# Side-chain swaps in a nanobody against a HIRAN domain-containing protein

The nanobody covered a largely helical surface of a HIRAN domain-containing protein from Actinomycetes, along with neighboring strands. Nothing described here was made or assayed: both structures and outcomes were computed.

Target sequence: MGEANAYVRFQGTVRSPRGHFPGVFALVNNLAREGKLTAEQERFRRAGNDWYDAAYTDPSTVDPSVYDDRVNPGAVAWFKPTAVGLIARVGGYLEILAAHGVDCRLLRSADPGRVVYEDAHQVVVVPYERLAHLRL

Starting nanobody: QVQLVESGGGLVQVGGSLRLSCVVSGSVSIYATMGWYRQAPGKRREMVADILSDGSANYAGSVKGRFTISRDNAKKTSYLQMNNVKPEDTGVYYCRLLGLYEYWGQGTQVTVSS

The two are predicted to dock like this:
């Protein structure tokens, strides 16, 4: 019953130079690249990133073209609603973003775009806004 | 020092209701995920429900439609409303706080009797 509701994505409110809204992980990693994280936040980020790398699949290791803008323009990943453990651990990342005044929103959608990759925990989609000009 | 204190456990009849509370003391972020887990004898601890800071909740399939998680960020408290309880709901219920650190409560016993 709950699985039928919605996919989940956490993303920023400011478009990147490539025109996408970056996901929660990209936002925190960017703060790290800018040298803004405290030692505590950086320790959490490294351990959290390692945990996610072990917990579910990076889609690009299965399909090397999945995030290629020429093939799948604007492709982004959404958690399945059943991926509750993956979703729960986002809280620490949100804590970091809030401490730095970076907005991050939870989106829920039953149909977030054209699915180009799927596994047990996630889908990667091309957002419908990127496909709108192809509808004739 | 962060402490999680559960309350509201006890004996409840099949089909009855029970409300658990978890109060967090100490300095913690409202952005940490609050959750409830349970463990029956001889089984692994399992997720029951999670709630994010904005009130967005997720549930284990076995409790969906019967249990409701909520949180009060100002009081640093989460609640688990257990309705239409079944014998399989018997176990120790643990509060979890997951942010930069992971914290667990001591647990509160819930026993469902016929």
């Amino acid at each position: 019953m709950g699985e039928a509701n919605a996919y989940v994505r956490f993303q920023g409110t400011v478009r990147s130079p490539r025109g996408h809204f970056p996901g929660v992980f990209a936002l925190v990693n960017n703060l790290a690249r800018e040298g803004k994280l405290t030692a505590e936040q950086e320790r959490f980020r490294r351990a959290g990133n390692d945990w996610y790398d072990a917990a579910y699949t990076d889609p690009s290791t299965v399909d090397p073209s999945v995030y290629d803008d020429r093939v799948n323009p604007g492709a982004v990943a959404w958690f399945k609603p059943t991926a509750v453990g993956l979703i729960a651990r986002v809280g620490g990342y949100l804590e970091i973003l809030a401490a730095h005044g970076v907005d991050c929103r939870l989106l829920r959608s039953a149909d977030p775009g054209r699915v180009v990759y799927e596994d047990a925990h996630q889908v990667v989609v091309v957002p419908y806004e990127r496909l709108a000009h192809l509808r004739l | 020092q962060v402490q999680l204190v559960e309350s509201g456990g006890g004996l409840v009849q099949v089909g009855g209701s029970l409300r658990l509370s978890c109060v967090v003391s100490g300095s913690v972020s409202i952005y940490a995920t609050m959750g409830w887990y349970r463990q029956a004898p001889g089984k692994r601890r399992e997720m029951v429900a999670d709630i994010l800071s904005d009130g967005s909740a997720n549930y284990a399939g076995s409790v969906k439609g019967r249990f409701t998680i909520s949180r009060d960020n100002a009081k640093k408290t989460s609640y688990l409303q257990m309705n239409n309880v079944k014998p399989e709901d018997t176990g120790v219920y643990y509060c979890r706080l997951l942010g930069l650190y992971e914290y667990w409560g001591q647990g509160t016993q819930v026993t469902v009797s016929s």

Residues are numbered sequentially along each chain, without an antibody numbering scheme. Each trial made one swap in the incumbent, the best design up to that point, and was compared with it.

## Thr33His

Thr33His, in the binder's CDR1, ranked worse than the starting design. Threonine had rested on target Ala88 and hydrogen-bonded to its backbone. The histidine variant had no reliable pose, perhaps because a ring was too bulky to sit so near the helix.

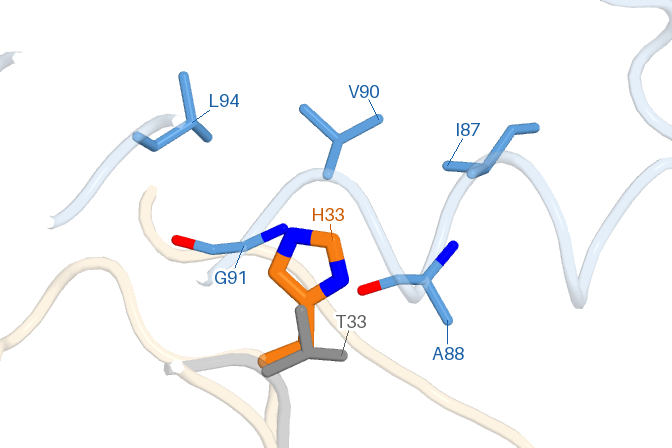
Thr33His near target Ile87, Ala88, Gly91 and Leu94, with the old side chain gray, the new one orange and target residues blue. These views use one predicted model apiece and draw its polar contacts as dashes; the text counts only contacts that most of the models share.

## Leu100Gly

Leu100Gly in CDR3 was predicted to bind much more weakly. Leucine had nestled among target Glu40, Phe44, Glu95 and Ile96, with a backbone hydrogen bond to Glu95. Glycine gave no dependable pose and presumably left that partly hydrophobic pocket empty.

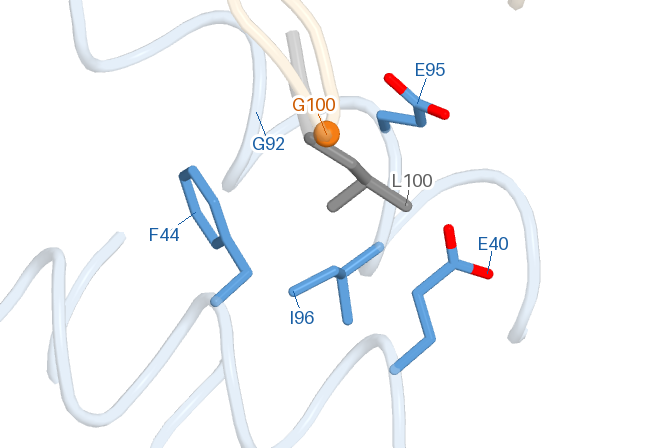
Leu100Gly laid onto the earlier pose, with target Glu40, Phe44, Glu95 and Ile96.

## Tyr31Phe

Tyr31Phe in CDR1 ranked better and became the incumbent. Tyrosine had touched target Leu94, Glu95 and Ala98, whereas phenylalanine kept just the nonpolar partners, Leu94 and Ala98. Shedding the hydroxyl probably suited this greasy patch.

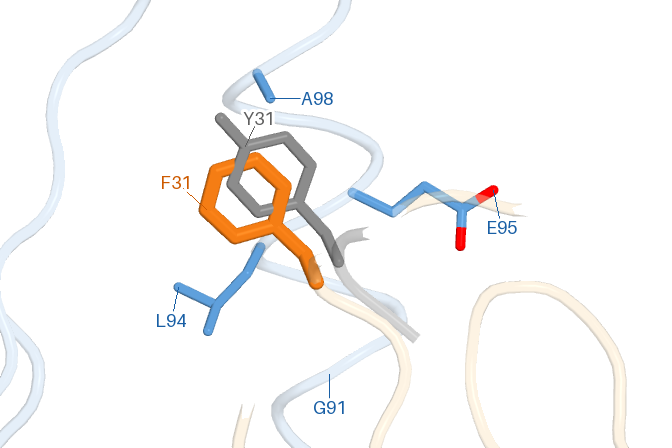
Tyr31Phe beside target Leu94, Glu95 and Ala98.

## Tyr101Trp

Affinity was expected to fall sharply with Tyr101Trp in CDR3. Tyrosine had both leaned on target Glu40 and hydrogen-bonded to it. The tryptophan variant could not be placed with confidence, and its larger ring may have been unable to reproduce the hydroxyl's geometry.

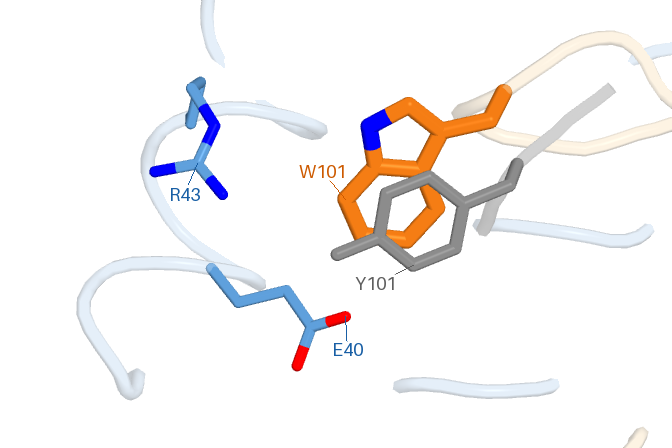
Tyr101Trp laid onto the earlier pose, near target Glu40 and Arg43.

## Asp50Asn

Asp50Asn in CDR2 ranked far lower. Aspartate had only grazed target Val84 and Ala88, yet its neutral counterpart left the pose uncertain. Such faint contacts did not explain the loss.

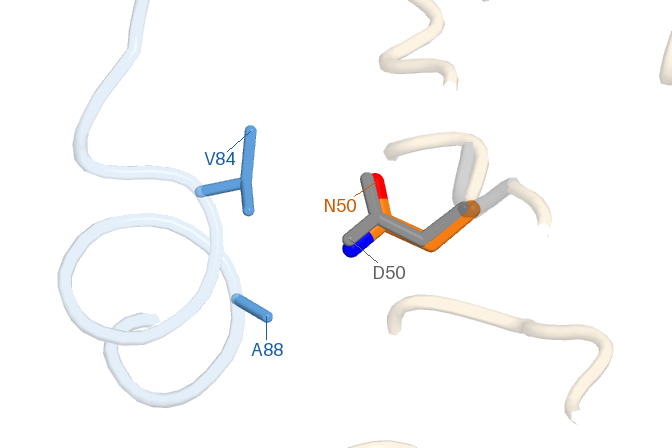
Asp50Asn laid onto the earlier pose, near target Val84 and Ala88.

## Gly99His

By the score, Gly99His in CDR3 was far inferior. Glycine had brushed target Phe44, Gly91, Gly92 and Glu95, and histidine yielded no trustworthy pose. The loop likely ran too close to the helix to admit a ring.

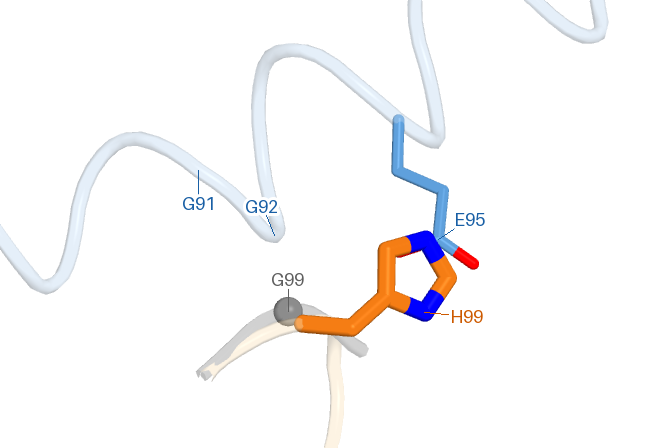
Gly99His laid onto the earlier pose, facing target Gly91, Gly92 and Glu95.

## Tyr101Asp

Tyr101Asp was predicted to weaken binding greatly. It removed the ring and hydroxyl that had engaged target Glu40, and no convincing pose emerged. A short acid would be a poor partner for another carboxylate.

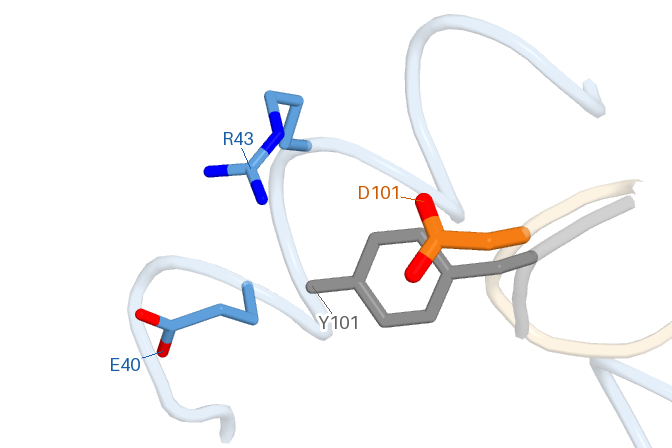
Tyr101Asp near target Glu40 and Arg43.

## Leu98Gln

With Leu98Gln in CDR3, the design ranked much worse. Leucine had lain against target Ala88 and Arg89, while the glutamine variant's placement was uncertain. A polar amide may have been costly to bury there.

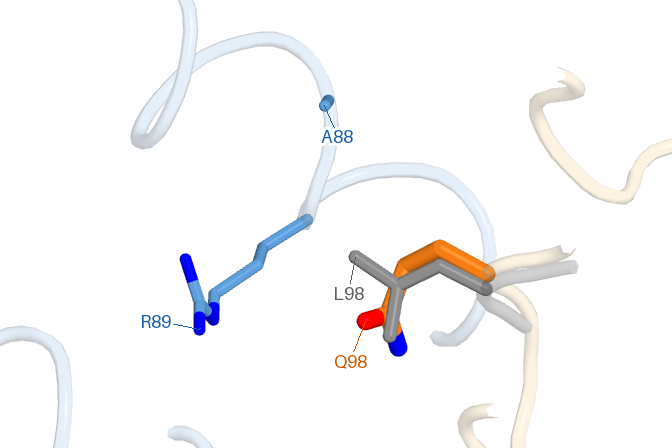
Leu98Gln beside target Ala88 and Arg89.

## Leu100Met

Leu100Met was predicted to bind more tightly and joined Phe31 in the incumbent. Methionine retained leucine's contacts with target Glu40, Phe44, Glu95 and Ile96, including the backbone hydrogen bond, and also reached Gln41 and Gly92. Its longer, flexible chain apparently filled the pocket more completely.

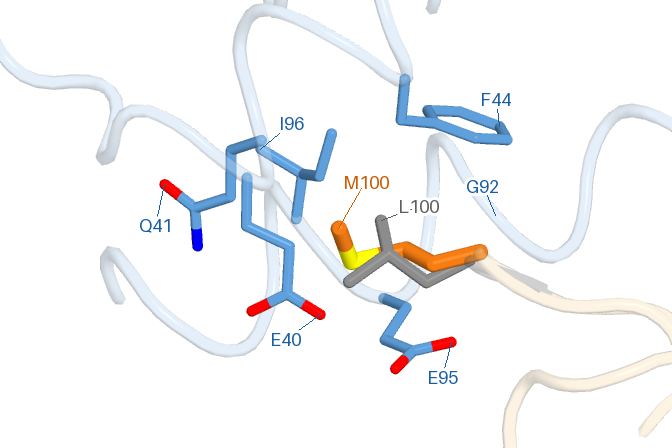
Leu100Met among target Glu40, Gln41, Phe44, Gly92, Glu95 and Ile96.

## Tyr101Glu

Tyr101Glu ranked far below the incumbent. Where tyrosine had hydrogen-bonded to target Glu40, glutamate made no lasting contact, and binder Ser56 also lost its hydrogen bond to target Arg108. Like charges may have repelled, although the result with neutral tryptophan suggested that tyrosine's particular fit mattered too.

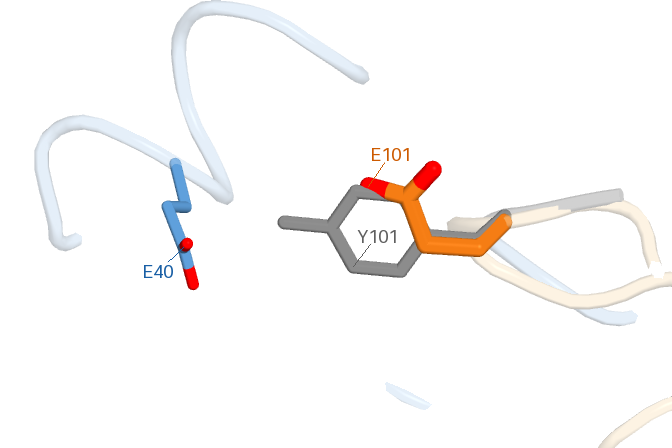
Tyr101Glu with target Glu40.

## Asp54Ser

Asp54Ser in CDR2 was expected to reduce affinity substantially. In the incumbent, aspartate formed a salt bridge with target Arg108, but serine merely skimmed Glu95. Binder Phe31 picked up target Glu95, while binder Leu52 and Met100 lost target Ile87 and Gly92, respectively. Serine seemed to offer too little in exchange for the charge pair.

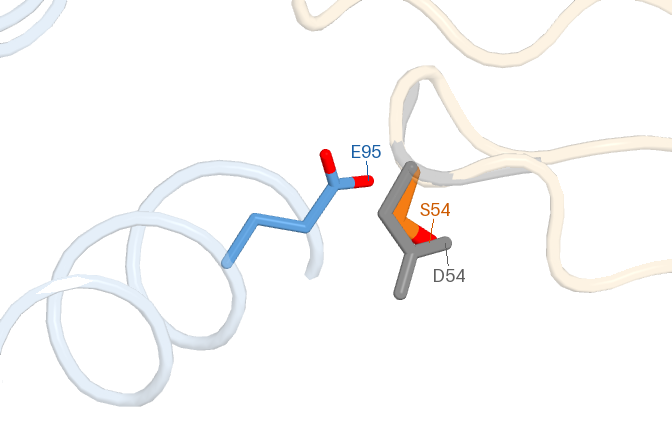
Asp54Ser near target Glu95, with the old binder laid onto the new pose.

## Asp54Tyr

Asp54Tyr ranked about level with the incumbent, so aspartate stayed. Tyrosine gave up the salt bridge to target Arg108 but settled against Phe10, Leu94, Arg105 and Leu106 and hydrogen-bonded to the backbone of Cys104. Binder Phe31 again gained target Glu95, and binder Leu52 lost target Ile87. The new contacts plausibly offset the losses.

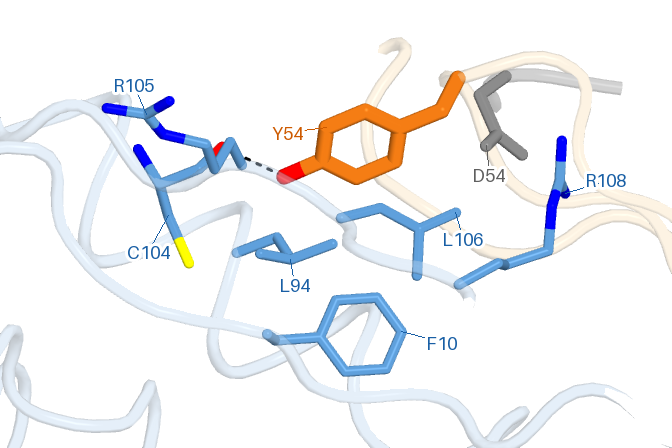
Asp54Tyr with target Phe10, Leu94, Cys104, Leu106 and Arg108.

## Leu52Glu

Leu52Glu in CDR2 proved far inferior by the score. Leucine had sat against target Phe10 and Ile87, and glutamate produced no reliable pose. Those hydrophobic neighbors would do little to compensate a carboxylate stripped of water.

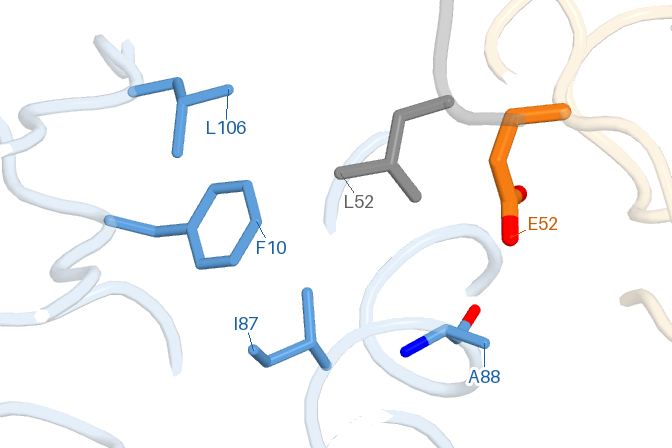
Leu52Glu near target Phe10, Ile87, Ala88 and Leu106.

## Gly99Arg

Much weaker binding was predicted for Gly99Arg. Glycine's light touch on target Phe44, Gly91, Gly92 and Glu95 gave way to an uncertain pose, despite the chance of pairing arginine with Glu95. As with histidine, crowding was a likely cause, though the loop may also have needed glycine's backbone freedom.

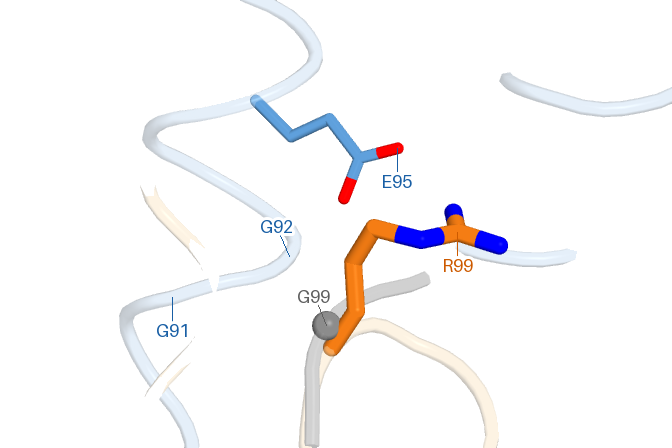
Gly99Arg laid onto the earlier pose, facing target Gly91, Gly92 and Glu95.

## Ser53Phe

Ser53Phe in CDR2 ranked far higher and was carried forward with Phe31 and Met100. Serine had made no consistent contact, whereas phenylalanine lay against target Leu94 and Leu106. Binder Phe31 also gained target Gly91. The ring appeared to cover unused hydrophobic surface between helix and strand, with binder Asp54's salt bridge intact.

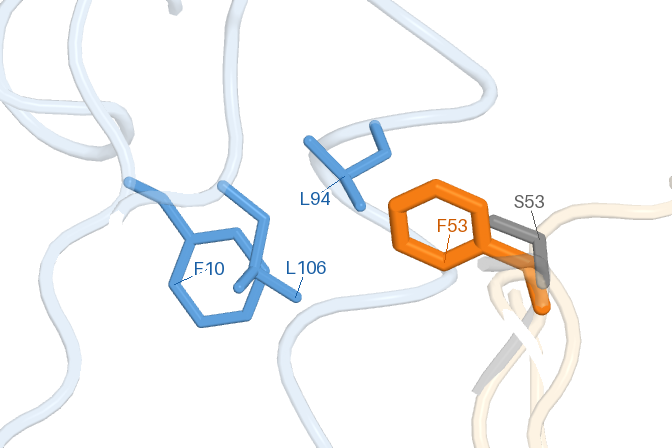
Ser53Phe beside target Phe10, Leu94 and Leu106.

## Asp54Phe

Asp54Phe, now next to Phe53, ranked far worse. The salt bridge to target Arg108 vanished, and the nanobody adopted a different pose. Phenylalanine landed among target Glu40, Gln41, Phe44, Gly92, Glu95 and Ile96, the pocket binder Met100 had occupied, with a backbone hydrogen bond to Glu95. These contacts therefore belonged to a rearranged interface. Because tyrosine had been tried beside Ser53, the gap between the two aromatics could not be pinned on the hydroxyl.

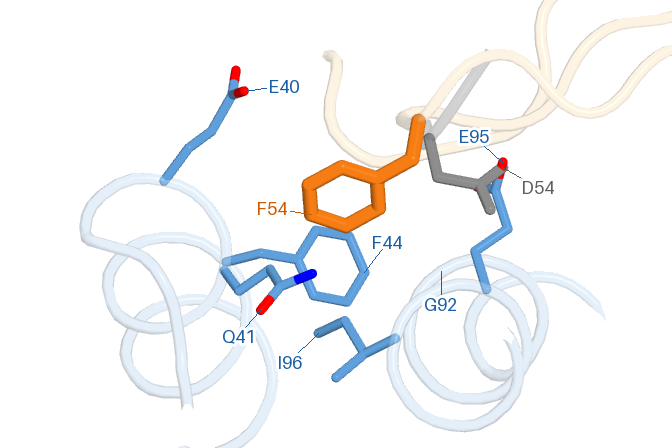
Asp54Phe among target Glu40, Phe44, Glu95 and Ile96, with the old binder laid onto the new pose.

## Phe31His

Phe31His was expected to reduce affinity. Phenylalanine had covered target Gly91, Leu94 and Ala98, but histidine held only Leu94. Together with the tyrosine comparison, this suggested a preference for a fully nonpolar ring.

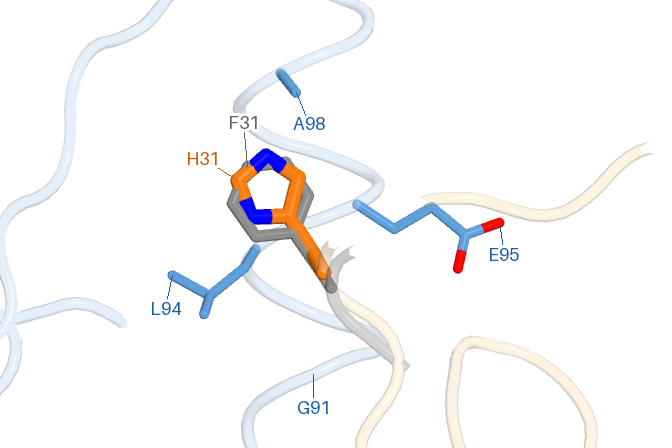
Phe31His near target Gly91, Leu94 and Ala98.

## The final design

The best design combined Tyr31Phe, Ser53Phe and Leu100Met. It ranked far better than the start, and its interface was predicted with confidence.

Final nanobody: QVQLVESGGGLVQVGGSLRLSCVVSGSVSIFATMGWYRQAPGKRREMVADILFDGSANYAGSVKGRFTISRDNAKKTSYLQMNNVKPEDTGVYYCRLLGMYEYWGQGTQVTVSS

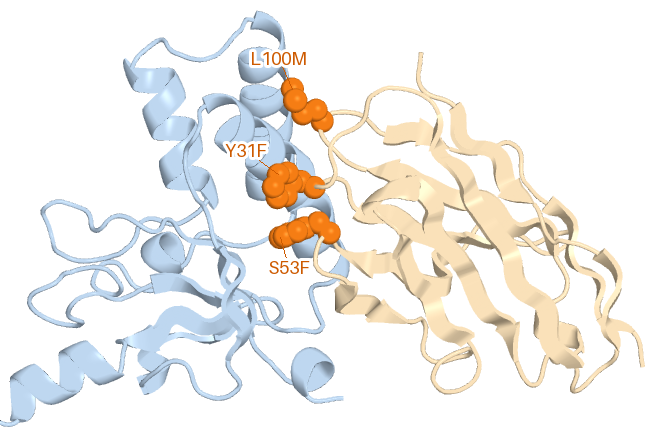
The whole final complex, with the target pale blue, the binder pale orange and the side chains changed from the start as orange spheres.

## What this target wants from a binder

The predictions favored nonpolar side chains along the target helix running from Val84 to Ala98. Binder positions 31 and 53 did best with phenylalanine, both meeting target Leu94, while methionine at 100 suited the pocket by target Phe44 and Ile96. Leucines at binder positions 52 and 98 covered target Ile87 and Ala88, respectively, and were preferred to the polar replacements tried.

Specific polar contacts were favored around that packing: binder Thr33 with the backbone of target Ala88, Tyr101 with target Glu40, and Asp54 with target Arg108. Tyrosine was a comparable alternative at 54, though only seen before Phe53 arrived. Binder Ser56, also bonded to Arg108, was never varied.

The modelled outcomes argued against bulk at binder positions 33 and 99, an emptied pocket at 100, histidine at 31, acids or tryptophan at 101, and serine or phenylalanine at 54. They also favored keeping Asp50 and Gly99, a reminder that residues with hardly any target contact can still be costly to change.